# Substitutions in a minibinder against the ATP synthase epsilon chain

The starting design is a helical minibinder of 92 residues, modelled across the strands of the ATP synthase epsilon chain from Paracoccaceae and reaching the target's helical region. Every structure and binding outcome described here comes from computation rather than experiment.

Target sequence: MADTLTFDLVSPERKLASVEATAVQIPGMAGDFTAMPNHAPFLTTLRPGVVRVTAGSEVTEYVVTGGFAEISPTAASILAEQAVPRAEANAAMVSDLLAAAERDLADAPDEAKMALGQRLRDVVALRSQIGA

Starting binder sequence: NLEEVIRYRRKIQVLKRLLKLLREGRINAEQIKKLKKIDKLYFKDGIKQLNEAFEEIEEVAENFNEEEQKKMEKKIDKKEKRLDKLEKKLKQ

The two are predicted to dock like this:
Amino acid sequence: MADTLTFDLVSPERKLASVEATAVQIPGMAGDFTAMPNHAPFLTTLRPGVVRVTAGSEVTEYVVTGGFAEISPTAASILAEQAVPRAEANAAMVSDLLAAAERDLADAPDEAKMALGQRLRDVVALRSQIGA
Amino acid sequence: NLEEVIRYRRKIQVLKRLLKLLREGRINAEQIKKLKKIDKLYFKDGIKQLNEAFEEIEEVAENFNEEEQKKMEKKIDKKEKRLDKLEKKLKQ
């Protein structure tokens, strides 16, 4: 019975989640998407954003700065550059991300300006999303 | 320093995941090249540990077989052991 998928979220320093989930919302490079049981195989790098895990009636959120996600019909795995529970995210973290995104865009070669501009917009959206 | 150790562990984690996906036939060299390109454009030369992992696994993915799998597994094991030693020294 495929009512859940196995969800793992890790960073180099910690394992933040290992649960059976009914849905996982993920900030993928091509846009936010939801992994659910029986999702087609999918691979993506991640934008700065919020990962939202629904496990039955419980919802848990994590802030990620980037990373790699691998989705299959039975599992979703995220290897984050940095990740913290939503409650641990604060204005300083987002301010640091924003400053880095601004510097990287200002220093960007022409071929990267479009993508780095999008990264800056994504960090601004993250700031708004978490109320920072 | 310790920041370099942390970044290198991220690289090793990505390598392990990509190797697993290759072994299971769930990705190929073309998909790895696409992920590498996207990472480089979006993160200004890429997230270093992701880009390095994509580069290392790309060669293995081009002609993936049991011999190449074993070589990469041993390489990863050696890197992890070396990293464990360095981390212990840096925490002192």

The binder's first helix runs from the target loop at Pro12 and Glu13 across a strand surface that includes Leu79, Phe68 and Glu70. Its second helix passes target Leu43, Thr44 and Met29, and together with the following loop meets the target's helical region around Arg119. The third helix rests against target Gly67 and Thr45.

Each variant is made from, and compared with, the best design up to that point, called the parent sequence.

## 1. Y42N

From what the model says, Y42N likely diminishes binding. In the binder's second helix, Tyr42 lies against target Met29, Arg47, Pro48, Gln118 and Arg119 and forms a hydrogen bond to Asp122. The asparagine variant cannot be placed reliably on the target, so its contacts are unknown. A short amide is probably unable to bridge the target's loops and helix as the ring does.

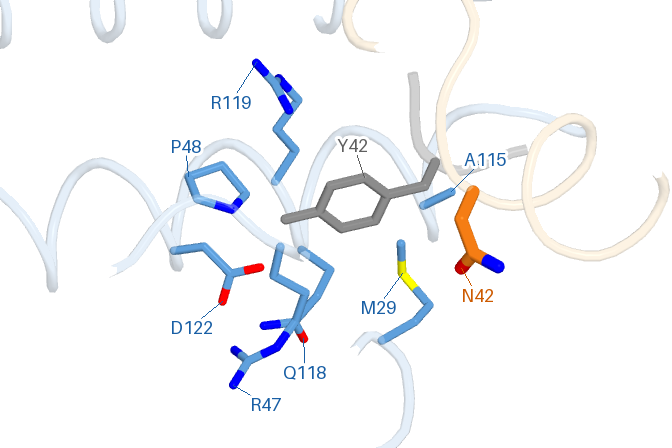
Y42N near target Met29, Arg47, Pro48, Arg119 and Asp122, with the old side chain in gray, the new one in orange and target residues in blue. The close-ups each come from a single predicted structure, whose polar contacts are dashed; the text goes by what most predictions agree on, which may be fewer bonds.

## 2. I38E

The predicted binding outcome for I38E, relative to the parent sequence, is a gain. Both isoleucine and glutamate touch target Met29 from the second helix. Elsewhere, binder Leu50 gains contact with target Phe68, while binder Arg10 loses its hydrogen bond to the backbone of target Glu81. These changes do not clearly explain the gain, although a polar side chain may suit a partly exposed position. I38E is carried forward.

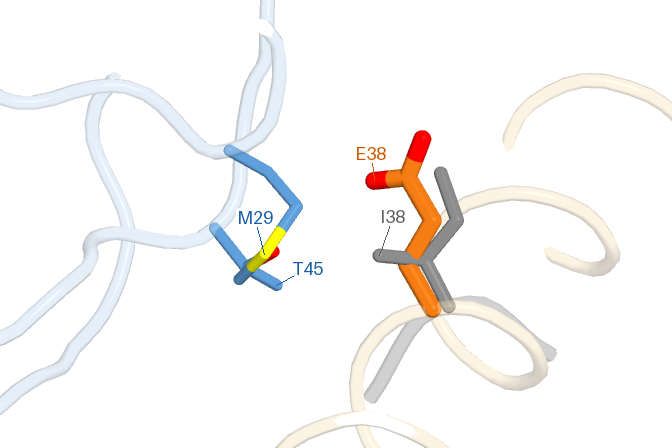
I38E beside target Met29 and Thr45.

## 3. R10F/I47T

The R10F/I47T variant is expected to show much stronger binding than the parent sequence. In the first helix, binder Arg10 touches only target Pro12, whereas phenylalanine also reaches Leu79, Ala80 and Glu81. At binder loop position 47, threonine keeps isoleucine's contact with target Glu81 but loses Gly66. Among other shifts, binder Leu21 gains target Phe68 and binder Phe43 gains target Pro48.

Burial of a ring on a largely nonpolar patch is a plausible explanation, but this variant does not separate the substitutions. Both are carried forward.

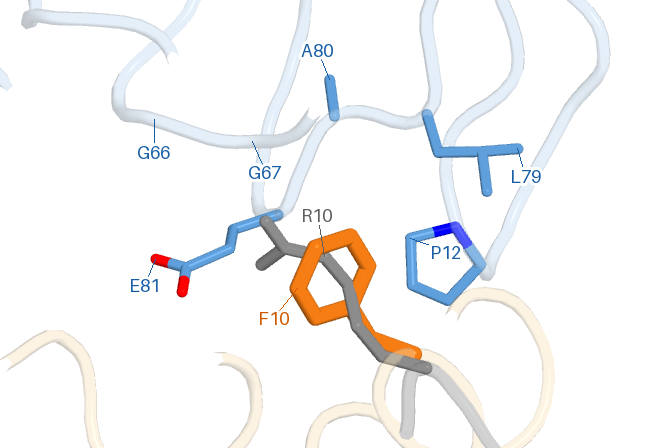
R10F with target Pro12, Gly66, Gly67, Leu79, Ala80 and Glu81.

## 4. F10K

In the prediction, the F10K variant probably binds far less strongly. Lysine stays against target Pro12 and forms a salt bridge with Glu13, but gives up the ring's contacts with Leu79, Ala80 and Glu81. Binder Ile6 also leaves target Pro12 and Glu13, and binder Arg17 loses a salt bridge to target Glu70. The new charge pair appears to be a poor exchange for aromatic packing, and the parent keeps Phe10.

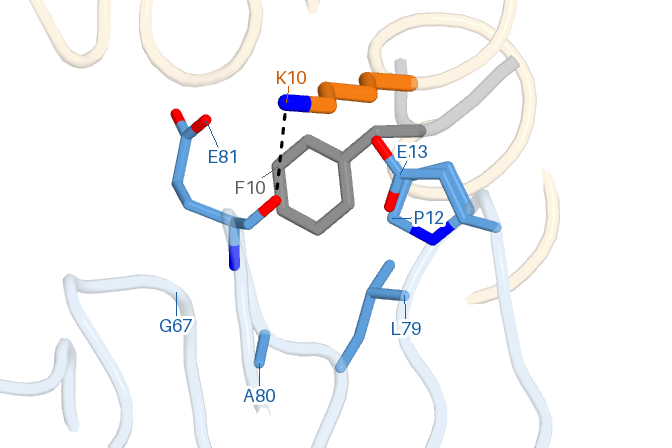
F10K with target Pro12, Glu13, Leu79, Ala80 and Glu81.

## 5. L18Y

According to the model, L18Y likely weakens binding. Leucine and tyrosine both meet target Phe68 from the first helix, so the larger side chain finds no new partner, while binder Leu50 loses contact with target Thr45. The rigid ring or its hydroxyl may fit poorly here and disturb the neighboring packing. Leu18 stays in the binder.

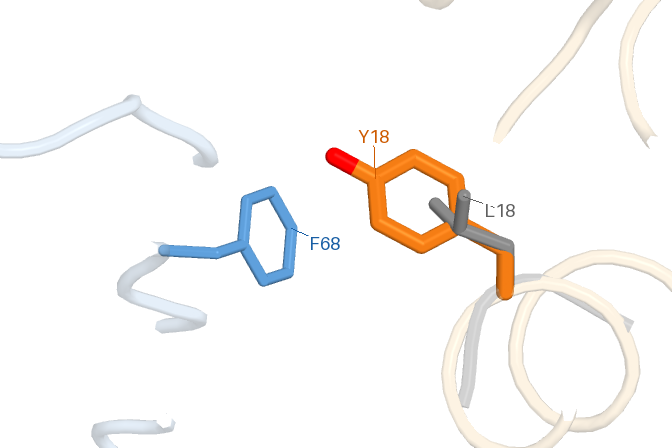
L18Y beside target Phe68.

## 6. L18Y/Y42N

Against the parent sequence, the computed outcome for L18Y/Y42N is a large loss. Binder Tyr18 again touches target Phe68, and binder Leu50 again loses target Thr45. Binder Asn42 retains only target Met29, giving up Arg47, Pro48, Arg119 and the hydrogen bond to Asp122. Each substitution is also unfavorable alone, so both probably contribute, and neither is kept.

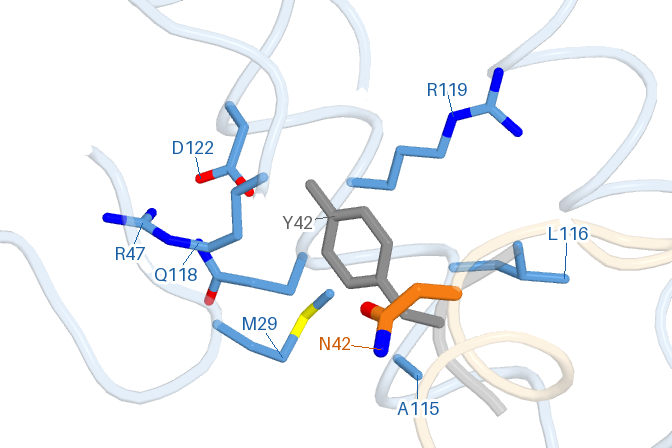
Y42N in the double variant, with target Met29, Arg47, Gln118, Arg119 and Asp122.

## 7. F10D

The F10D variant is predicted to show much weaker binding than the parent sequence. Aspartate reaches only target Pro12, losing Leu79, Ala80 and Glu81. As with lysine, binder Ile6 leaves the target loop and binder Arg17 loses its salt bridge to target Glu70. Because either charge is costly, the likely common cause is removal of the nonpolar ring. The parent is unchanged.

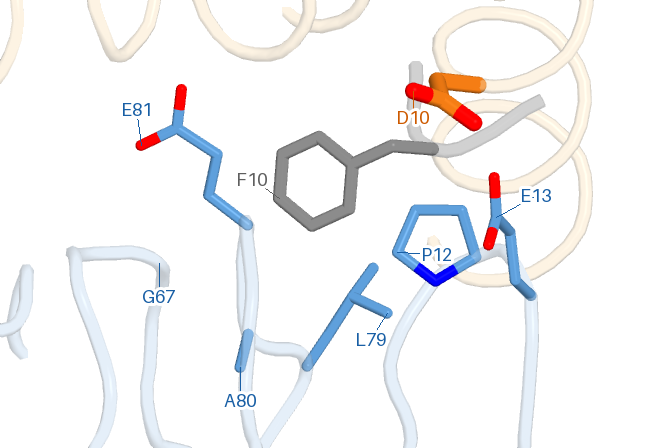
F10D with target Pro12, Glu13, Leu79, Ala80 and Glu81.

## 8. I6F

As modelled, the I6F variant probably binds more strongly. Near the start of the first helix, phenylalanine contacts the same target residues as isoleucine, Pro12 and Glu13. Further along, binder Phe10 gains target Gly67 and binder Gln13 regains target Leu79. Aromatic rings often stack well against proline, which may help seat this helix. I6F joins the parent sequence.

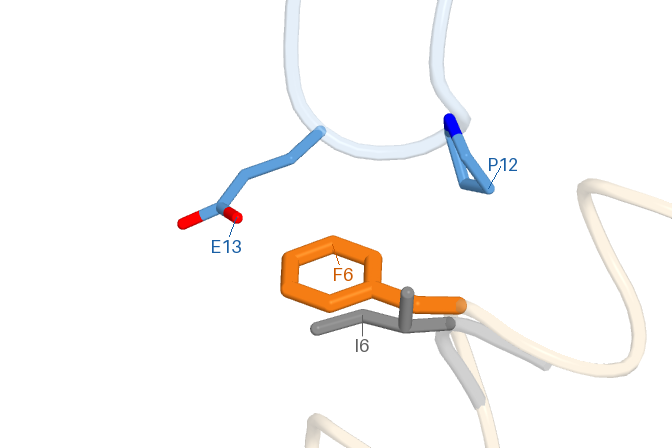
I6F beside target Pro12 and Glu13.

## 9. R26A/L41F

The model suggests that R26A/L41F likely diminishes binding. Alanine at binder loop position 26 removes the salt bridge to target Glu70 and makes no lasting contact. In the second helix, binder Leu41 only grazes target Ala115 and Leu116, whereas phenylalanine settles against Glu111 and Ala112. Binder Phe10 also loses target Pro12, and binder Phe43 loses a backbone hydrogen bond to target Arg119. The cost cannot be assigned to either substitution, and both are dropped.

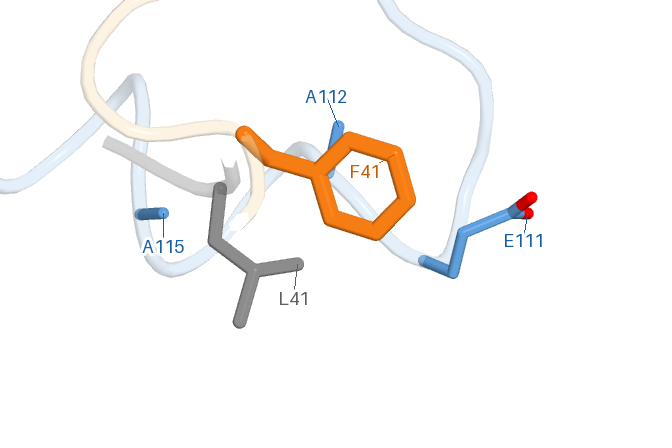
L41F with target Glu111, Ala112 and Ala115.

## 10. Y42W

With the parent sequence as the point of comparison, the predicted outcome for Y42W is a loss. Tryptophan holds no persistent contact at the site where tyrosine spans target Met29, Arg47, Pro48, Gln118, Arg119 and Asp122. The backbone hydrogen bond from binder Phe43 to target Arg119 also disappears. Together with Y42N, this suggests that the site suits tyrosine's particular size and hydroxyl placement, and that aromatic character alone is insufficient. Tyrosine is retained.

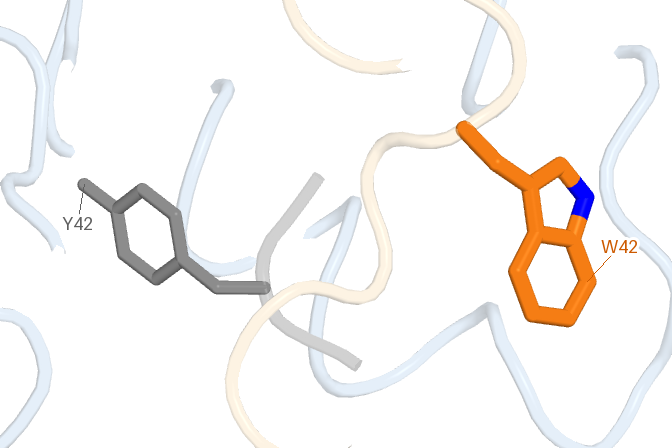
Y42W, with the parent binder laid onto the variant's pose.

## 11. R17T

The R17T variant is expected to bind much more weakly than the parent sequence. From the first helix, binder Arg17 forms a salt bridge with target Glu70, makes a hydrogen bond to Ser77 and lies along Leu79. Threonine only brushes this strand surface, probably because it lacks the reach as well as the charge. Binder Lys20 pairs with target Glu70 instead, apparently without compensating, and the arginine stays.

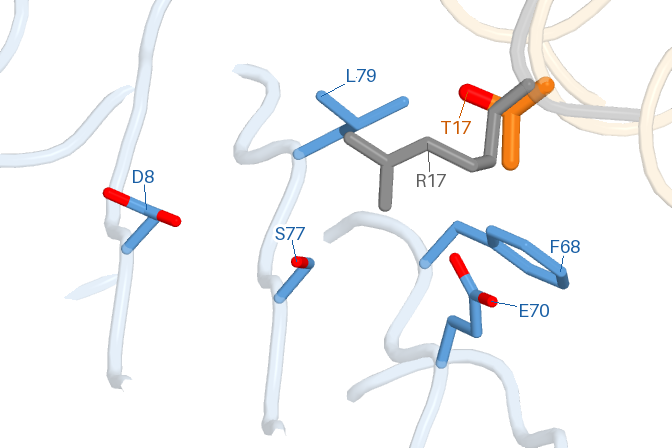
R17T with target Asp8, Phe68, Glu70, Ser77 and Leu79.

## 12. D39K

By computation, the D39K variant probably binds far less strongly. Binder Asp39, in the second helix, rests on target Thr45, while lysine instead forms a salt bridge with target Glu81. Binder Phe10 loses target Gly67, Ala80 and Glu81, and binder Arg7 picks up target Pro12 and Glu13. The long cation may reach its new partner at the expense of the first helix's aromatic packing. It is not carried forward.

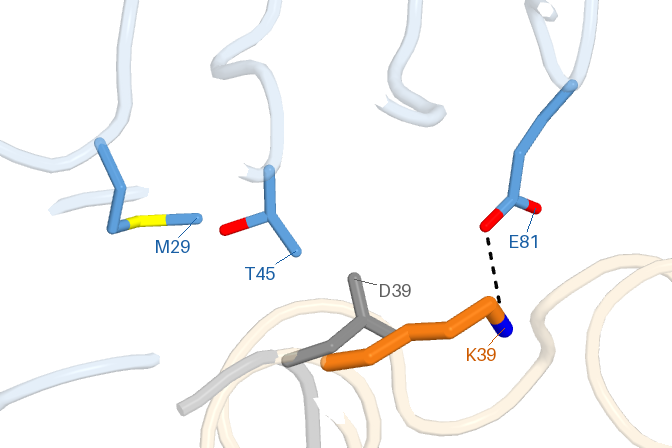
D39K with target Met29, Thr45 and Glu81.

## 13. D39Y

From what the model says, D39Y likely reduces binding. Tyrosine preserves the contact with target Thr45, but binder Leu50 loses its own contact with that residue. Gains between binder Glu38 and target Met29, and between binder Leu41 and target Ala112, do not appear to make up the difference. Crowding around target Thr45 is a possible cause, and the binder keeps Asp39.

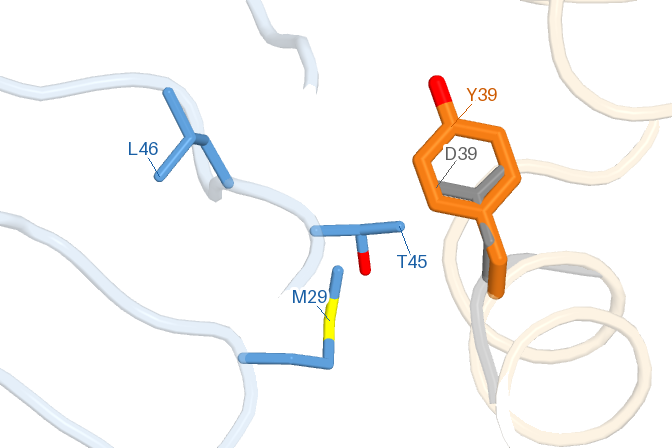
D39Y with target Met29, Thr45 and Leu46.

## 14. E38K

The predicted binding outcome for E38K, set against the parent sequence, is a wash. In this parent, binder Glu38 only skims target Met29. Lysine makes fuller contact there, while binder Phe43 loses its backbone hydrogen bond to target Arg119. Tolerance of a charge reversal suggests that the earlier I38E gain does not depend on negative charge. Glutamate remains in place.

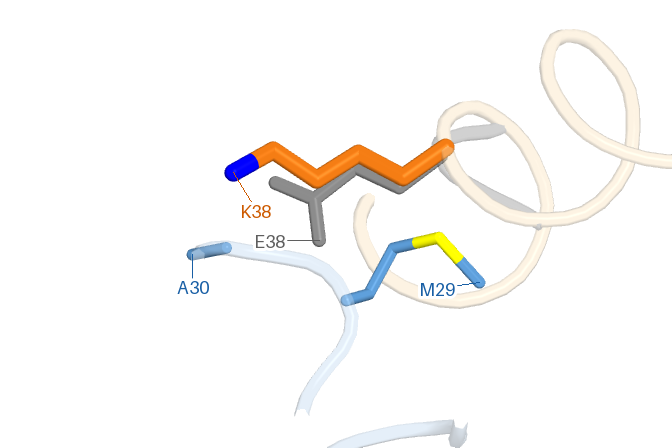
E38K beside target Met29 and Ala30.

## 15. Q13F

On the model's evidence, the Q13F variant will presumably show weaker binding than the parent sequence. Binder Gln13, in the first helix, lies against target Leu79. Phenylalanine contacts target Pro12 instead, and binder Phe10 loses target Gly67. Another ring may crowd a loop already covered by binder Phe6 and Phe10. The glutamine is kept.

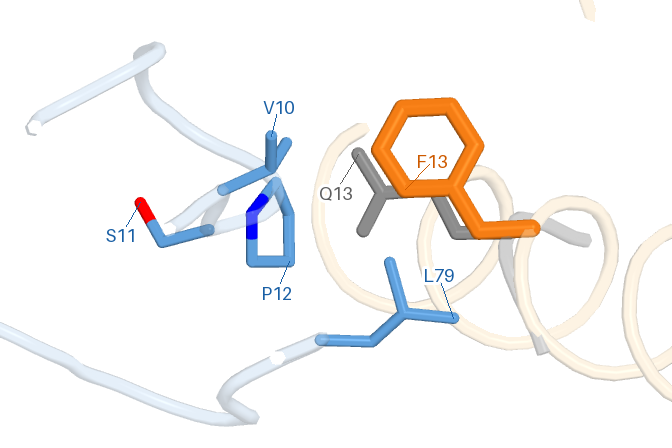
Q13F with target Val10, Ser11, Pro12 and Leu79.

## 16. F6Y/R26H

As modelled, the F6Y/R26H variant probably binds about as strongly as the parent sequence. Binder Tyr6 keeps phenylalanine's contacts with target Pro12 and Glu13. Binder His26 loses the salt bridge to target Glu70 and makes only marginal contact with Leu43. This suggests that either ring serves at position 6 and that this salt bridge is dispensable, although opposing effects could cancel. Neither substitution is adopted.

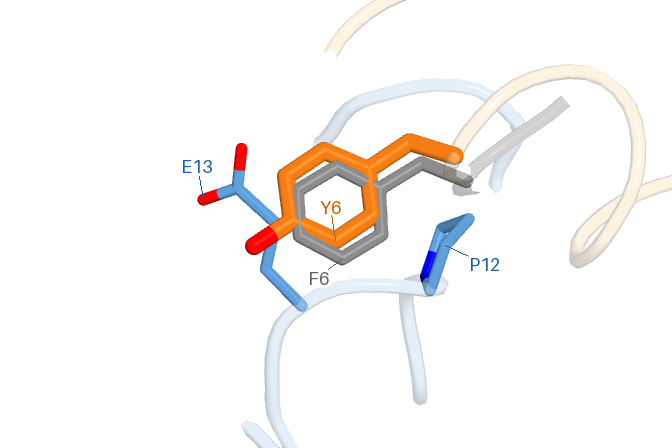
F6Y beside target Pro12 and Glu13.

## 17. D39A

The model indicates that D39A likely has little effect on binding. Alanine retains only a trace of aspartate's contact with target Thr45. Binder Phe54 gains target Phe68, while binder Gln13 loses target Leu79. The carboxylate therefore seems unnecessary, and the losses with lysine and tyrosine more likely reflect the bulk or positive charge introduced. The parent is unchanged.

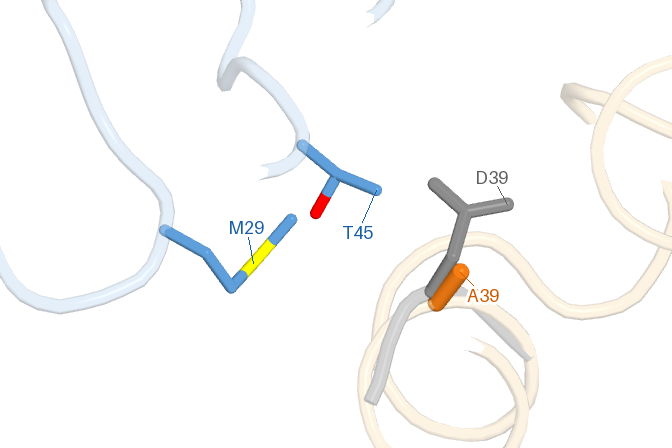
D39A beside target Met29 and Thr45.

## 18. I27L

Relative to the parent sequence, the computed outcome for I27L is neither a gain nor a loss. Binder Ile27 sits against target Leu43 from the loop after the first helix. Leucine touches it more lightly, and binder Phe10 loses target Gly67. The exchange preserves size and hydrophobicity, which may be why it is tolerated. Isoleucine is retained.

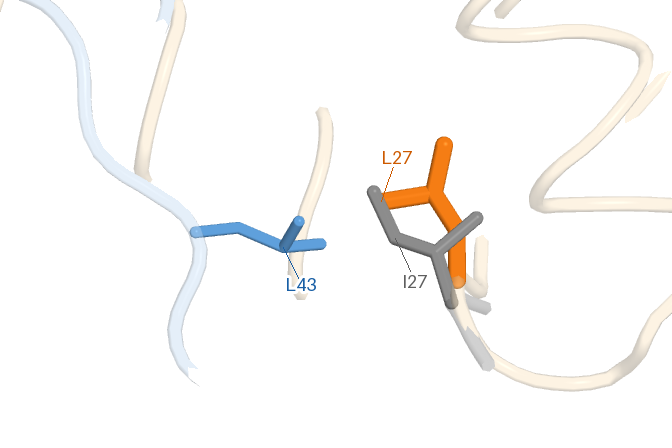
I27L beside target Leu43.

## The resulting design and the target's preferences

The best design of the series is variant 8, which carries I6F/R10F/I38E/I47T. It is predicted to bind far more strongly than the starting design, and its interface is modelled with confidence.

Final binder sequence: NLEEVFRYRFKIQVLKRLLKLLREGRINAEQIKKLKKEDKLYFKDGTKQLNEAFEEIEEVAENFNEEEQKKMEKKIDKKEKRLDKLEKKLKQ

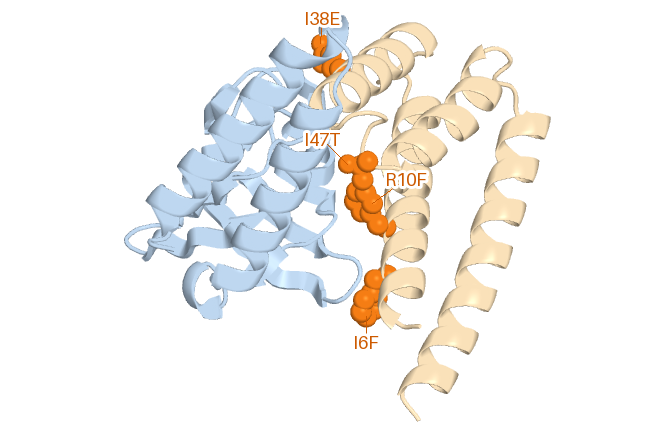
The whole final complex, with the target in pale blue, the binder in pale orange and side chains that differ from the start as orange spheres.

The predictions favor an interface carried by binder positions 10, 17 and 42. Phenylalanine at 10 covers the patch formed by target Pro12, Gly67 and Leu79 through Glu81. Arginine at 17 has the length and charge to engage target Glu70, Ser77 and Leu79 together. Tyrosine at 42 fits between the target's loops and helix, with a hydrogen bond to Asp122.

In supporting roles, they favor an aromatic ring at binder position 6 against target Pro12, glutamine over phenylalanine at 13, and leucine over tyrosine at 18. Binder position 38 appears to suit a long polar side chain of either charge, position 39 a small one such as aspartate or alanine, and position 27 either isoleucine or leucine.

The changes predicted to be worth avoiding are a charge at binder position 10, a short side chain at 17, replacement of the tyrosine at 42, and added bulk at 13, 18 or 39. A new salt bridge is also no assurance of improvement, since those formed by lysine at 10 and 39 both accompany lost aromatic packing and much weaker predicted binding.